Researcher: The target is an SMI1/KNR4 family protein from Gammaproteobacteria: MSWIDQVTFDNKEEPLTEAELEHAKGFLAKPLTENEIEALEDLCRVTGEIDFRSWELPDYILPNEYIDLLKYSRSGLLRKGEREFGFFGIEEIRDYYLRYMFPEYQPGAIPIGFNGGGVFYAYDLRNIELGAPIIAVSSGALDWEDSIVLGRTLEEVFSKKTNIEDEM

The starting design is a 70-residue minibinder: RRIRYDHRDAKEVLKEAKSMSDDDAFDYLRDVMRNNPRPFIHDLAILARDSDDEKVFDLLIEAAEEIKNE

The predicted pose of the binder on its target:
Amino acid sequence: MSWIDQVTFDNKEEPLTEAELEHAKGFLAKPLTENEIEALEDLCRVTGEIDFRSWELPDYILPNEYIDLLKYSRSGLLRKGEREFGFFGIEEIRDYYLRYMFPEYQPGAIPIGFNGGGVFYAYDLRNIELGAPIIAVSSGALDWEDSIVLGRTLEEVFSKKTNIEDEM
Amino acid sequence: RRIRYDHRDAKEVLKEAKSMSDDDAFDYLRDVMRNNPRPFIHDLAILARDSDDEKVFDLLIEAAEEIKNE
Repeated sequence: MSWIDQVTFDNKEEPLTEAELEHAKGFLAKPLTENEIEALEDLCRVTGEIDFRSWELPDYILPNEYIDLLKYSRSGLLRKGEREFGFFGIEEIRDYYLRYMFPEYQPGAIPIGFNGGGVFYAYDLRNIELGAPIIAVSSGALDWEDSIVLGRTLEEVFSKKTNIEDEM
Repeated sequence: RRIRYDHRDAKEVLKEAKSMSDDDAFDYLRDVMRNNPRPFIHDLAILARDSDDEKVFDLLIEAAEEIKNE
């Protein structure tokens, strides 16, 4: 990942191993666990009923570039100028995906990090044959209409130094 | 710019609610819930549930029940 040399990498952690990555295959499509159901039920007590048991959880596959990033560090913070990306490990991706109700509000968007404020970086995996662009999603307004494309790859995203909120 | 209410705003709401009496916090959170879109209320609920302070999460539940019965 030559582009990683062009960014500041903070909070470097141990890489995910090949065994851990193999174990995590299909992690977005796994049935809801008892703990996940309890969390979603609790949240629905505040936000109103969502039929999360009816969610289709497609087997979205993270792009290879992200797998390579996890093999470098299981999570961390990337910075270039005013552009910040606190990227998620596997468990955090699934946790944010479910608890922010992405399957309900913005199907096909997979959150992979925060900008240090309230904007998600996410992959758009609706049409993987056509590519997997990275988008910016406001955590308070999950929808396709207000989301913007940041780039086709992480390298393209970090070809810029601007705060991603300036592009939204 | 089109940035909306976000994660930082949700943290601010929780901080304010923690500084209030229970009755004032209830009124405040109820108003927040009436005036904001559902995904923001999810963000708020997530942060409240993850905190060590169960007061705010319980108040969110109580406010949600009152709004539901209106």

Where do they meet?

Modeller: The binder's third helix lies across target Leu43, Val46, Thr47, Tyr100 and Tyr105, with salt bridges to target Asp42 and Arg99. Its fourth helix also covers target Val46, and its N-terminal loop runs past target Ser139. All structures and binding outcomes here are predictions from a modelled interface, not measurements.

Researcher: The first trial combines I3K, A45I and D50G. Binder Ile3 touches target Met168, while in the third helix Ala45 rests on target Val46 and Asp50 pairs with target Arg99. What's the binding verdict?

Modeller: Unfavorable: predicted binding is far weaker, and no reliable pose emerges. Crowding at binder position 45 or the lost salt bridge could be responsible.

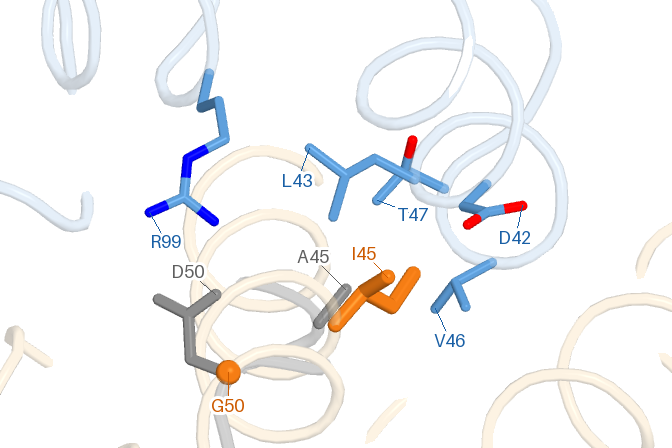
A45I and D50G, laid onto the earlier pose, with old side chains gray, new ones orange, and target residues including Val46 and Arg99 blue. In every panel, a dashed line is a polar contact in that particular model; the text counts only contacts that most of the models share.

Researcher: Binder Ile41, in the third helix, touches target Thr47. Does I41V compromise recognition?

Modeller: No, predicted recognition is essentially unaffected. Valine only grazes target Val46 and Thr47, suggesting that the original contact contributes little. The start remains the working design.

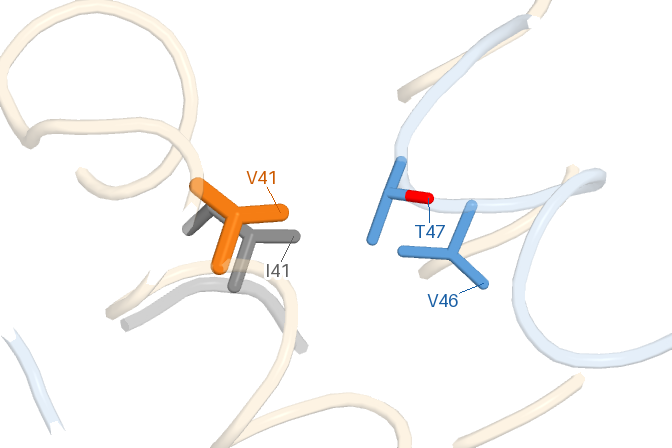
I41V beside target Val46 and Thr47.

Researcher: Binder Arg1 grazes target Met168, and binder Ala45 meets target Val46. Is the R1W, A45L variant predicted to bind better?

Modeller: No, predicted far worse, with no dependable placement. Leucine may be too bulky for the alanine's space, though R1W could contribute.

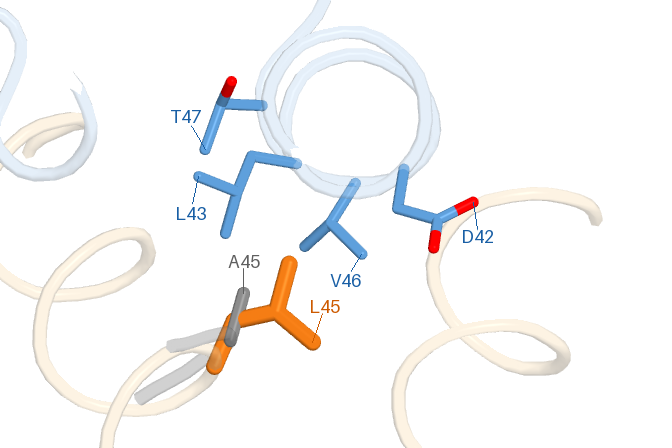
A45L near target Leu43, Val46 and Thr47.

Researcher: What's the verdict on R1K with A45R, at those same two contacts?

Modeller: Unfavorable: much weaker predicted binding, again without a credible pose. R1K is a conservative replacement at the chain's tip, so the long, charged arginine facing a hydrophobic patch is the likelier cause.

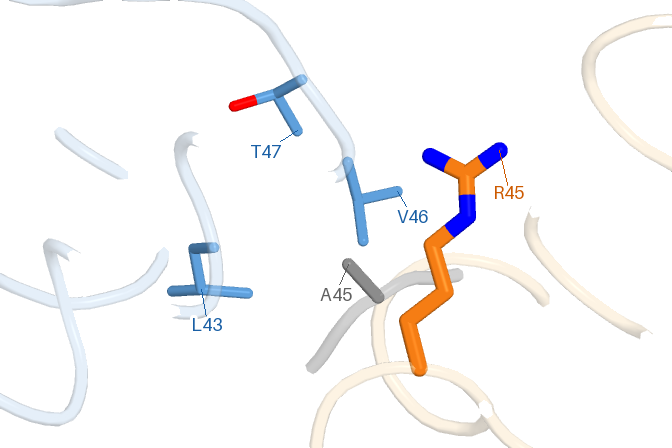
A45R near target Leu43, Val46 and Thr47.

Researcher: Binder Asp43, in the third helix, lies against target Tyr100 and hydrogen-bonds to it. Does D43G compromise recognition?

Modeller: No, modelled recognition is about the same. Glycine scarcely reaches that tyrosine, and binder His7 loses its backbone hydrogen bond to target Ser139. The aspartate apparently brings little net benefit.

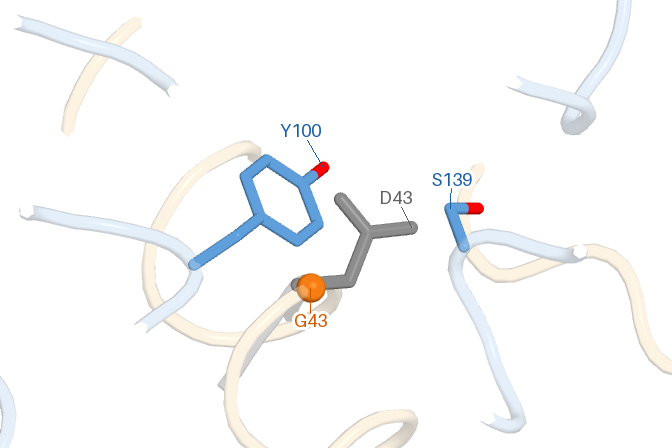
D43G beside target Tyr100 and Ser139.

Researcher: Binder Ile3 and Arg4 touch target Met168 and Ala141 respectively, and binder Ile46 sits against target Leu43, Arg99 and Tyr100. Is the I3L, R4Q, I46Y variant predicted to bind better?

Modeller: No, predicted worse. The tyrosine hydrogen-bonds to target Asp95 and meets target Tyr96, but leaves target Leu43, while both loop contacts fade. Either loss might outweigh the new bond.

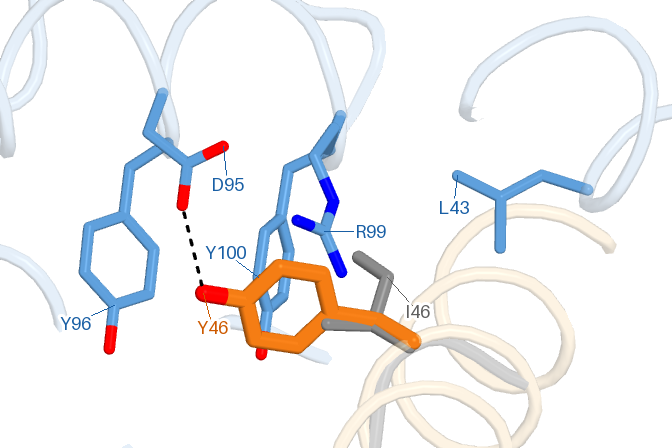
I46Y among target Leu43, Asp95, Tyr96, Arg99 and Tyr100.

Researcher: Binder Arg49 touches target Ala39 and forms a salt bridge with target Asp42. Binder Phe57, in the fourth helix, covers target Asp42 and Val46. What's the verdict on R49K with F57G?

Modeller: Unfavorable: weaker predicted binding. Lysine keeps the salt bridge, but glycine makes no lasting contact. Removing the ring probably costs packing, and glycine may loosen the helix.

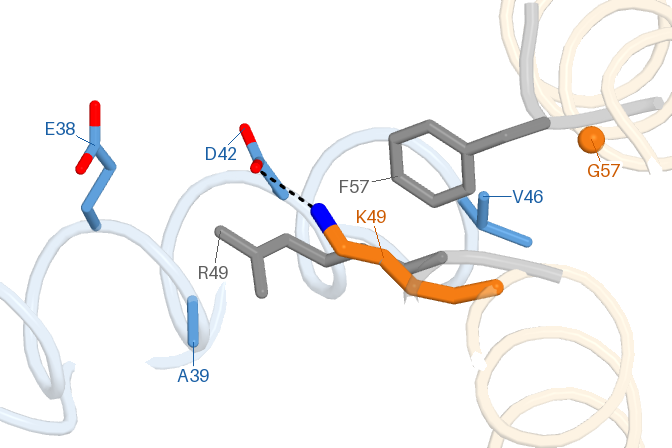
R49K and F57G near target Ala39, Asp42 and Val46.

Researcher: R49K and F57M revisit those contacts, together with D50E at the bridge to target Arg99. Is recognition compromised?

Modeller: No, it is predicted to hold steady. Both salt bridges survive, and methionine rests on target Val46. That points to glycine as the previous trial's problem.

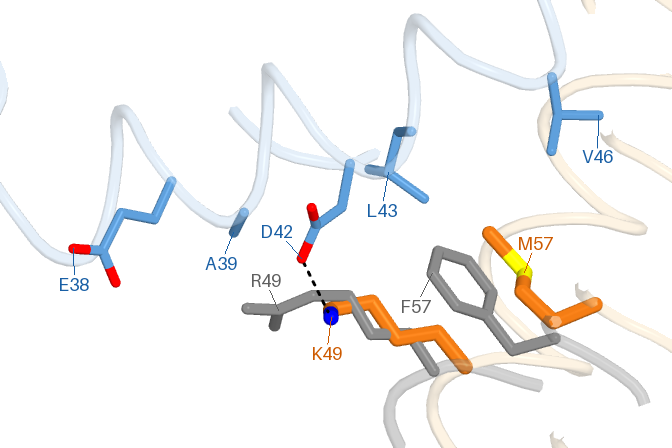
R49K and F57M near target Asp42, Leu43 and Val46.

Researcher: Binder Arg1 grazes target Met168, while binder Ala45 and Ile61 touch target Val46 and Arg45 respectively. Is the R1S, A45W, I61M variant predicted to bind better?

Modeller: No, predicted far worse, with no trustworthy pose. Every variant enlarging binder Ala45 fares this way, suggesting a tight fit, although none changes it alone.

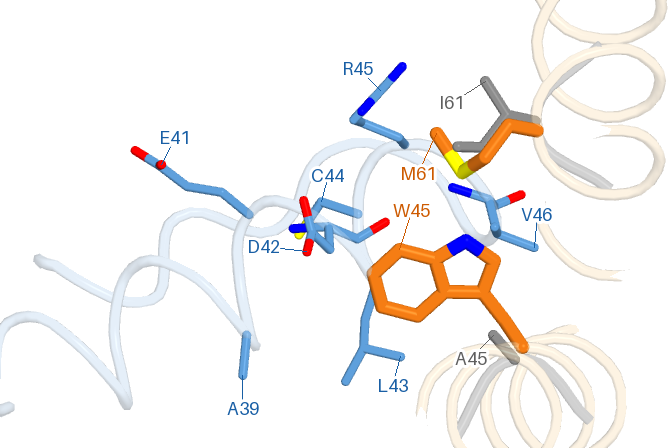
A45W and I61M, laid onto the earlier pose, near target Asp42, Arg45 and Val46.

Researcher: In the binder's loop, His7 touches target Gly118 and makes a backbone hydrogen bond to target Ser139. What's the verdict on H7F?

Modeller: Indifferent: no real change in predicted binding. Phenylalanine finds no consistent partner, so those contacts look dispensable.

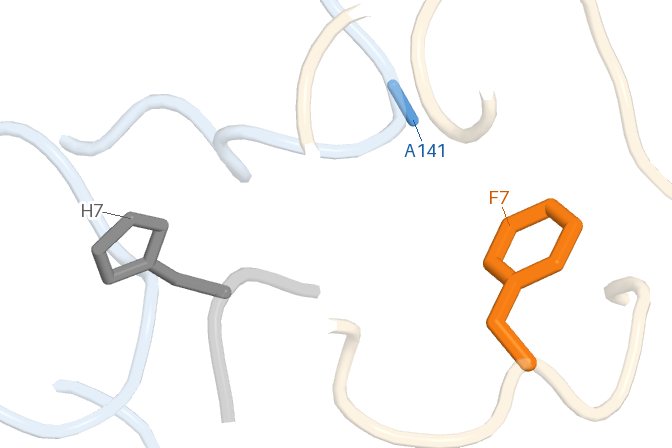
H7F near target Ala141, with the old binder laid onto the new pose.

Researcher: Binder Arg38 hydrogen-bonds to the backbone of target Thr47 and Glu49 and lies against target Ile50 and Tyr105. Does R38K compromise recognition when combined with I46V, facing target Leu43, and R49K, facing target Asp42?

Modeller: No, computed recognition is much the same. Binder Lys38 only skims the target, but binder Val46 keeps isoleucine's partners and binder Lys49 keeps the salt bridge, which may suffice. The working design is still the start.

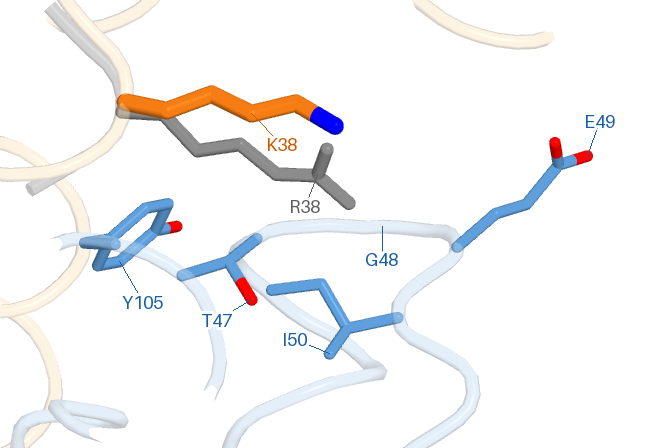
R38K near target Thr47, Glu49, Ile50 and Tyr105.

Researcher: D43E changes the aspartate bonded to target Tyr100. Is this variant predicted to be the better binder?

Modeller: Yes, predicted better, and it becomes the working design. Glutamate keeps that bond and adds hydrogen bonds to target Ser139 and the backbone of target Gly140. Its extra methylene probably brings the carboxylate to partners that aspartate cannot reach.

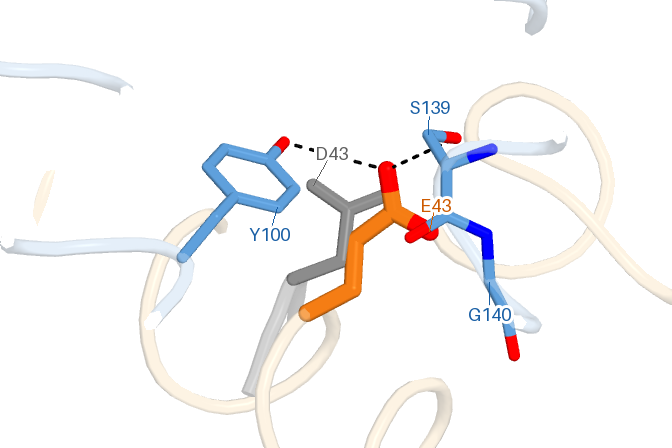
D43E beside target Tyr100, Ser139 and Gly140.

Researcher: Binder Glu43 holds that network, binder Phe40 meets target Gly140 through packing and a backbone hydrogen bond, and binder Leu60 touches target Val46. What's the verdict on F40E, E43K and L60F?

Modeller: Unfavorable: weaker predicted binding. Binder Lys43 stays against target Tyr100 and Ser139 without hydrogen bonds, binder Glu40 hardly reaches target Gly140, and binder Phe60 still meets target Val46. The lost bonds plausibly matter, but no replacement is isolated.

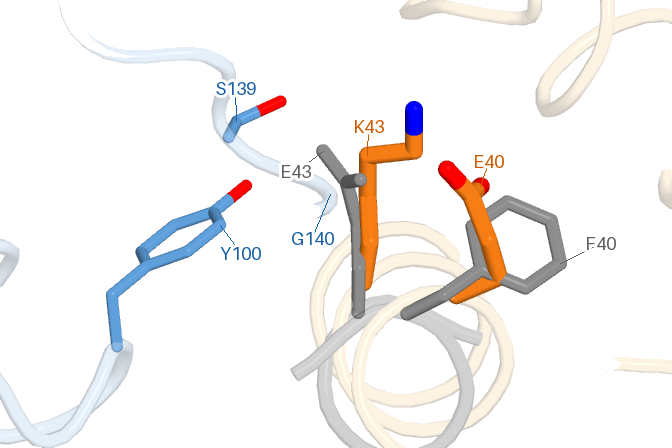
E43K and F40E near target Tyr100, Ser139 and Gly140.

Researcher: Binder Arg38 now bonds to the backbone of target Thr47 and lies along target Ile50 and Tyr105. Does R38Y compromise recognition?

Modeller: Yes, predicted recognition suffers badly. Tyrosine touches only target Thr47, and binder Pro39 and Phe40 lose packing against target Leu142 and Gly140. A rigid ring seems to unsettle this end of the helix, where flexible arginine or lysine fits.

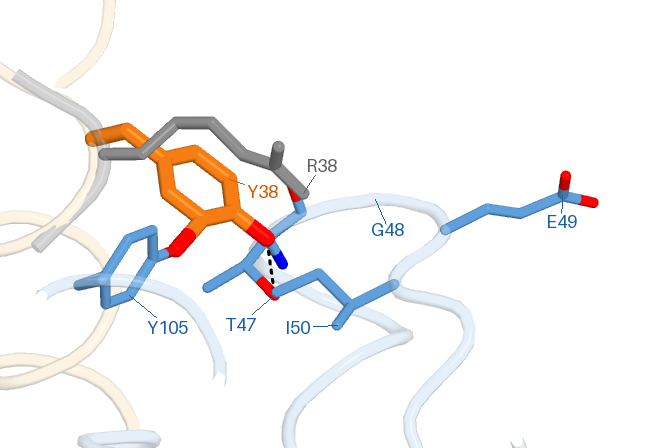
R38Y near target Thr47, Ile50 and Tyr105.

Researcher: Binder His42 sits among target Leu43, Thr47, Tyr100, Met101 and Tyr105, bonding to target Thr47 and the backbone of target Arg99. Binder Ala64 touches target Val46. Is the H42T, A64G variant predicted to bind better?

Modeller: Yes, predicted better, and both replacements join the working design. Threonine nestles against target Tyr100, Met101 and Tyr105, hydrogen-bonding to the last, while glycine nearly loses contact. A compact polar residue may suit this pocket better, though the two effects cannot be separated.

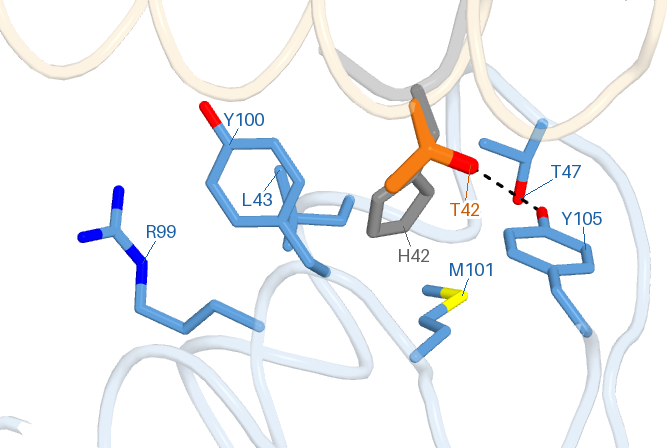
H42T among target Thr47, Tyr100, Met101 and Tyr105.

Researcher: The backbone of binder Tyr5 bonds to target Ser138 and Gly140, binder Ile46 touches target Leu43, Arg99 and Tyr100, and binder Asp58 has no regular target partner. What's the verdict on Y5S, I46V and D58E?

Modeller: Favorable: stronger predicted binding, so all three carry forward. Valine keeps the same partners, serine and glutamate make no lasting contact, and the binder's loop loses other contacts too. The contacts don't explain this gain.

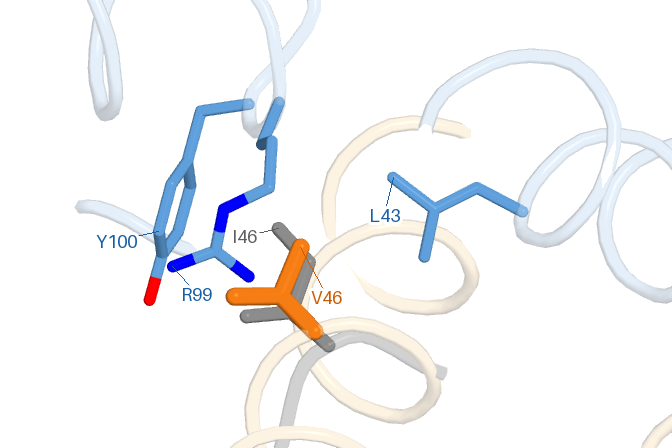
I46V against target Leu43, Arg99 and Tyr100.

Researcher: Binder Ser19, in the first helix, has no stable target contact. Binder Arg38 touches target Ile50 and Tyr105, and binder Arg49 pairs with target Asp42 near target Arg45. Do S19K, R38K and R49K compromise recognition?

Modeller: No, predicted recognition is about level, and none is kept. Binder Lys19 stays off the interface, binder Lys38 touches target Tyr105 and bonds to the backbone of target Thr47, and the salt bridge persists. Lysine seems an adequate substitute for both arginines.

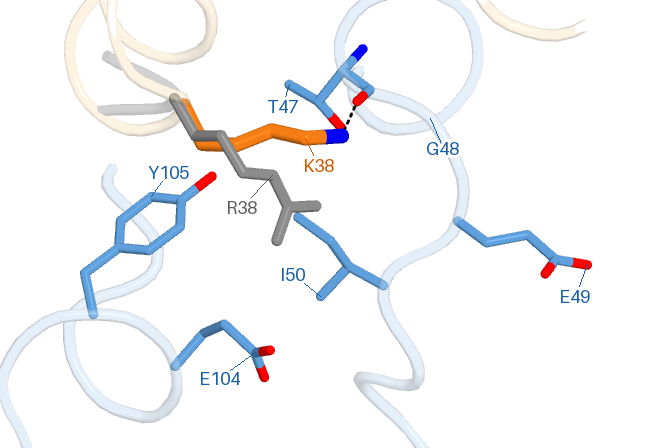
R38K near target Thr47, Ile50 and Tyr105.

Researcher: Binder Arg1 now has no persistent target contact. Is the R1S variant predicted to bind better?

Modeller: No, predicted comparable. Serine doesn't engage the target either, which probably explains it.

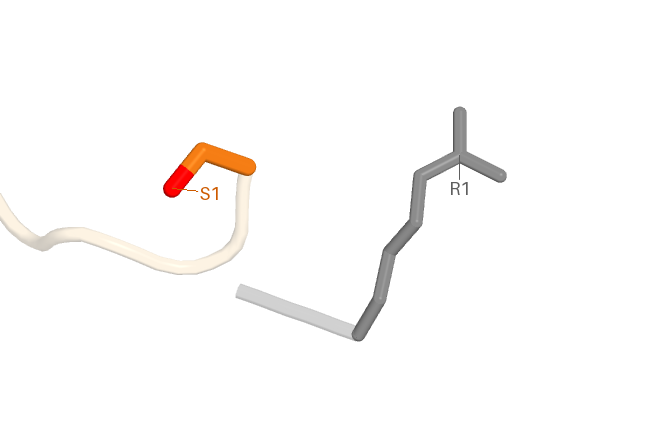
R1S, with the old binder laid onto the new pose and no target residue close enough to draw.

Researcher: Binder Arg38 rests on target Ile50 and Tyr105, and binder Leu47 brushes target Tyr100. What's the verdict on R38K with L47T?

Modeller: Indifferent: no real change in predicted binding, although the pose shifts. Lysine keeps target Tyr105 and bonds to the backbone of target Thr47, perhaps offsetting lost packing, while threonine remains peripheral. Neither is kept.

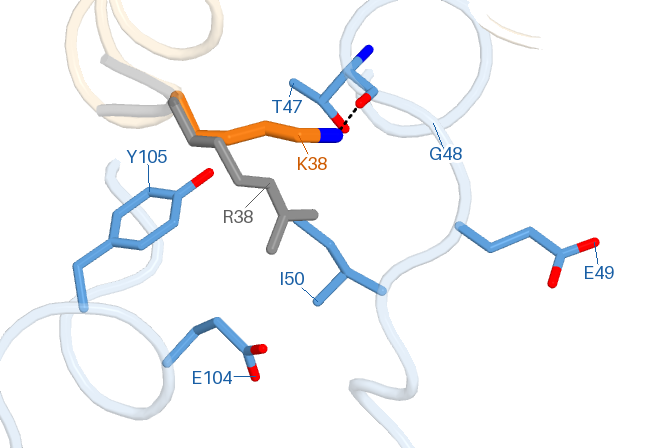
R38K beside target Thr47, Glu104 and Tyr105.

Researcher: Which design comes out best overall?

Modeller: The one carrying Y5S, H42T, D43E, I46V, D58E and A64G, with a confidently modelled interface and far better predicted binding than the start: RRIRSDHRDAKEVLKEAKSMSDDDAFDYLRDVMRNNPRPFITELAVLARDSDDEKVFELLIEAGEEIKNE

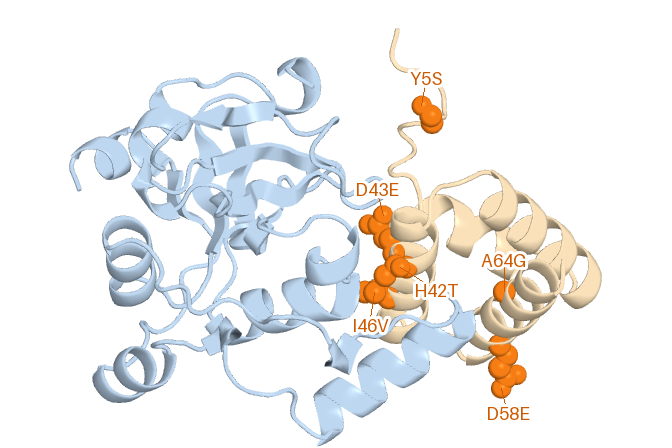
The final complex, with the target pale blue, the binder pale orange, and side chains differing from the start as orange spheres.

Researcher: What does this target want from a binder?

Modeller: The predictions favor a closely seated third helix. The clearest preference is glutamate at binder position 43, reaching target Tyr100, Ser139 and Gly140. Threonine at binder 42 suits the pocket by target Tyr105, and valine or isoleucine at binder 46 covers target Leu43, though that evidence comes from combined replacements. Binder Pro39 and Phe40 seat the helix's start against target Tyr105 and Gly140.

Around target Val46, they favor a small alanine at binder 45 and hydrophobic side chains at binder 57 and 60. They also favor arginine or lysine at binder 38 and 49, the latter pairing with target Asp42, and retain an acid at binder 50 for target Arg99.

They argue against bulk at binder 45 and tyrosine at binder 38 and, less certainly, against glycine at binder 57, tyrosine at binder 46, and lysine at binder 43 combined with glutamate at binder 40.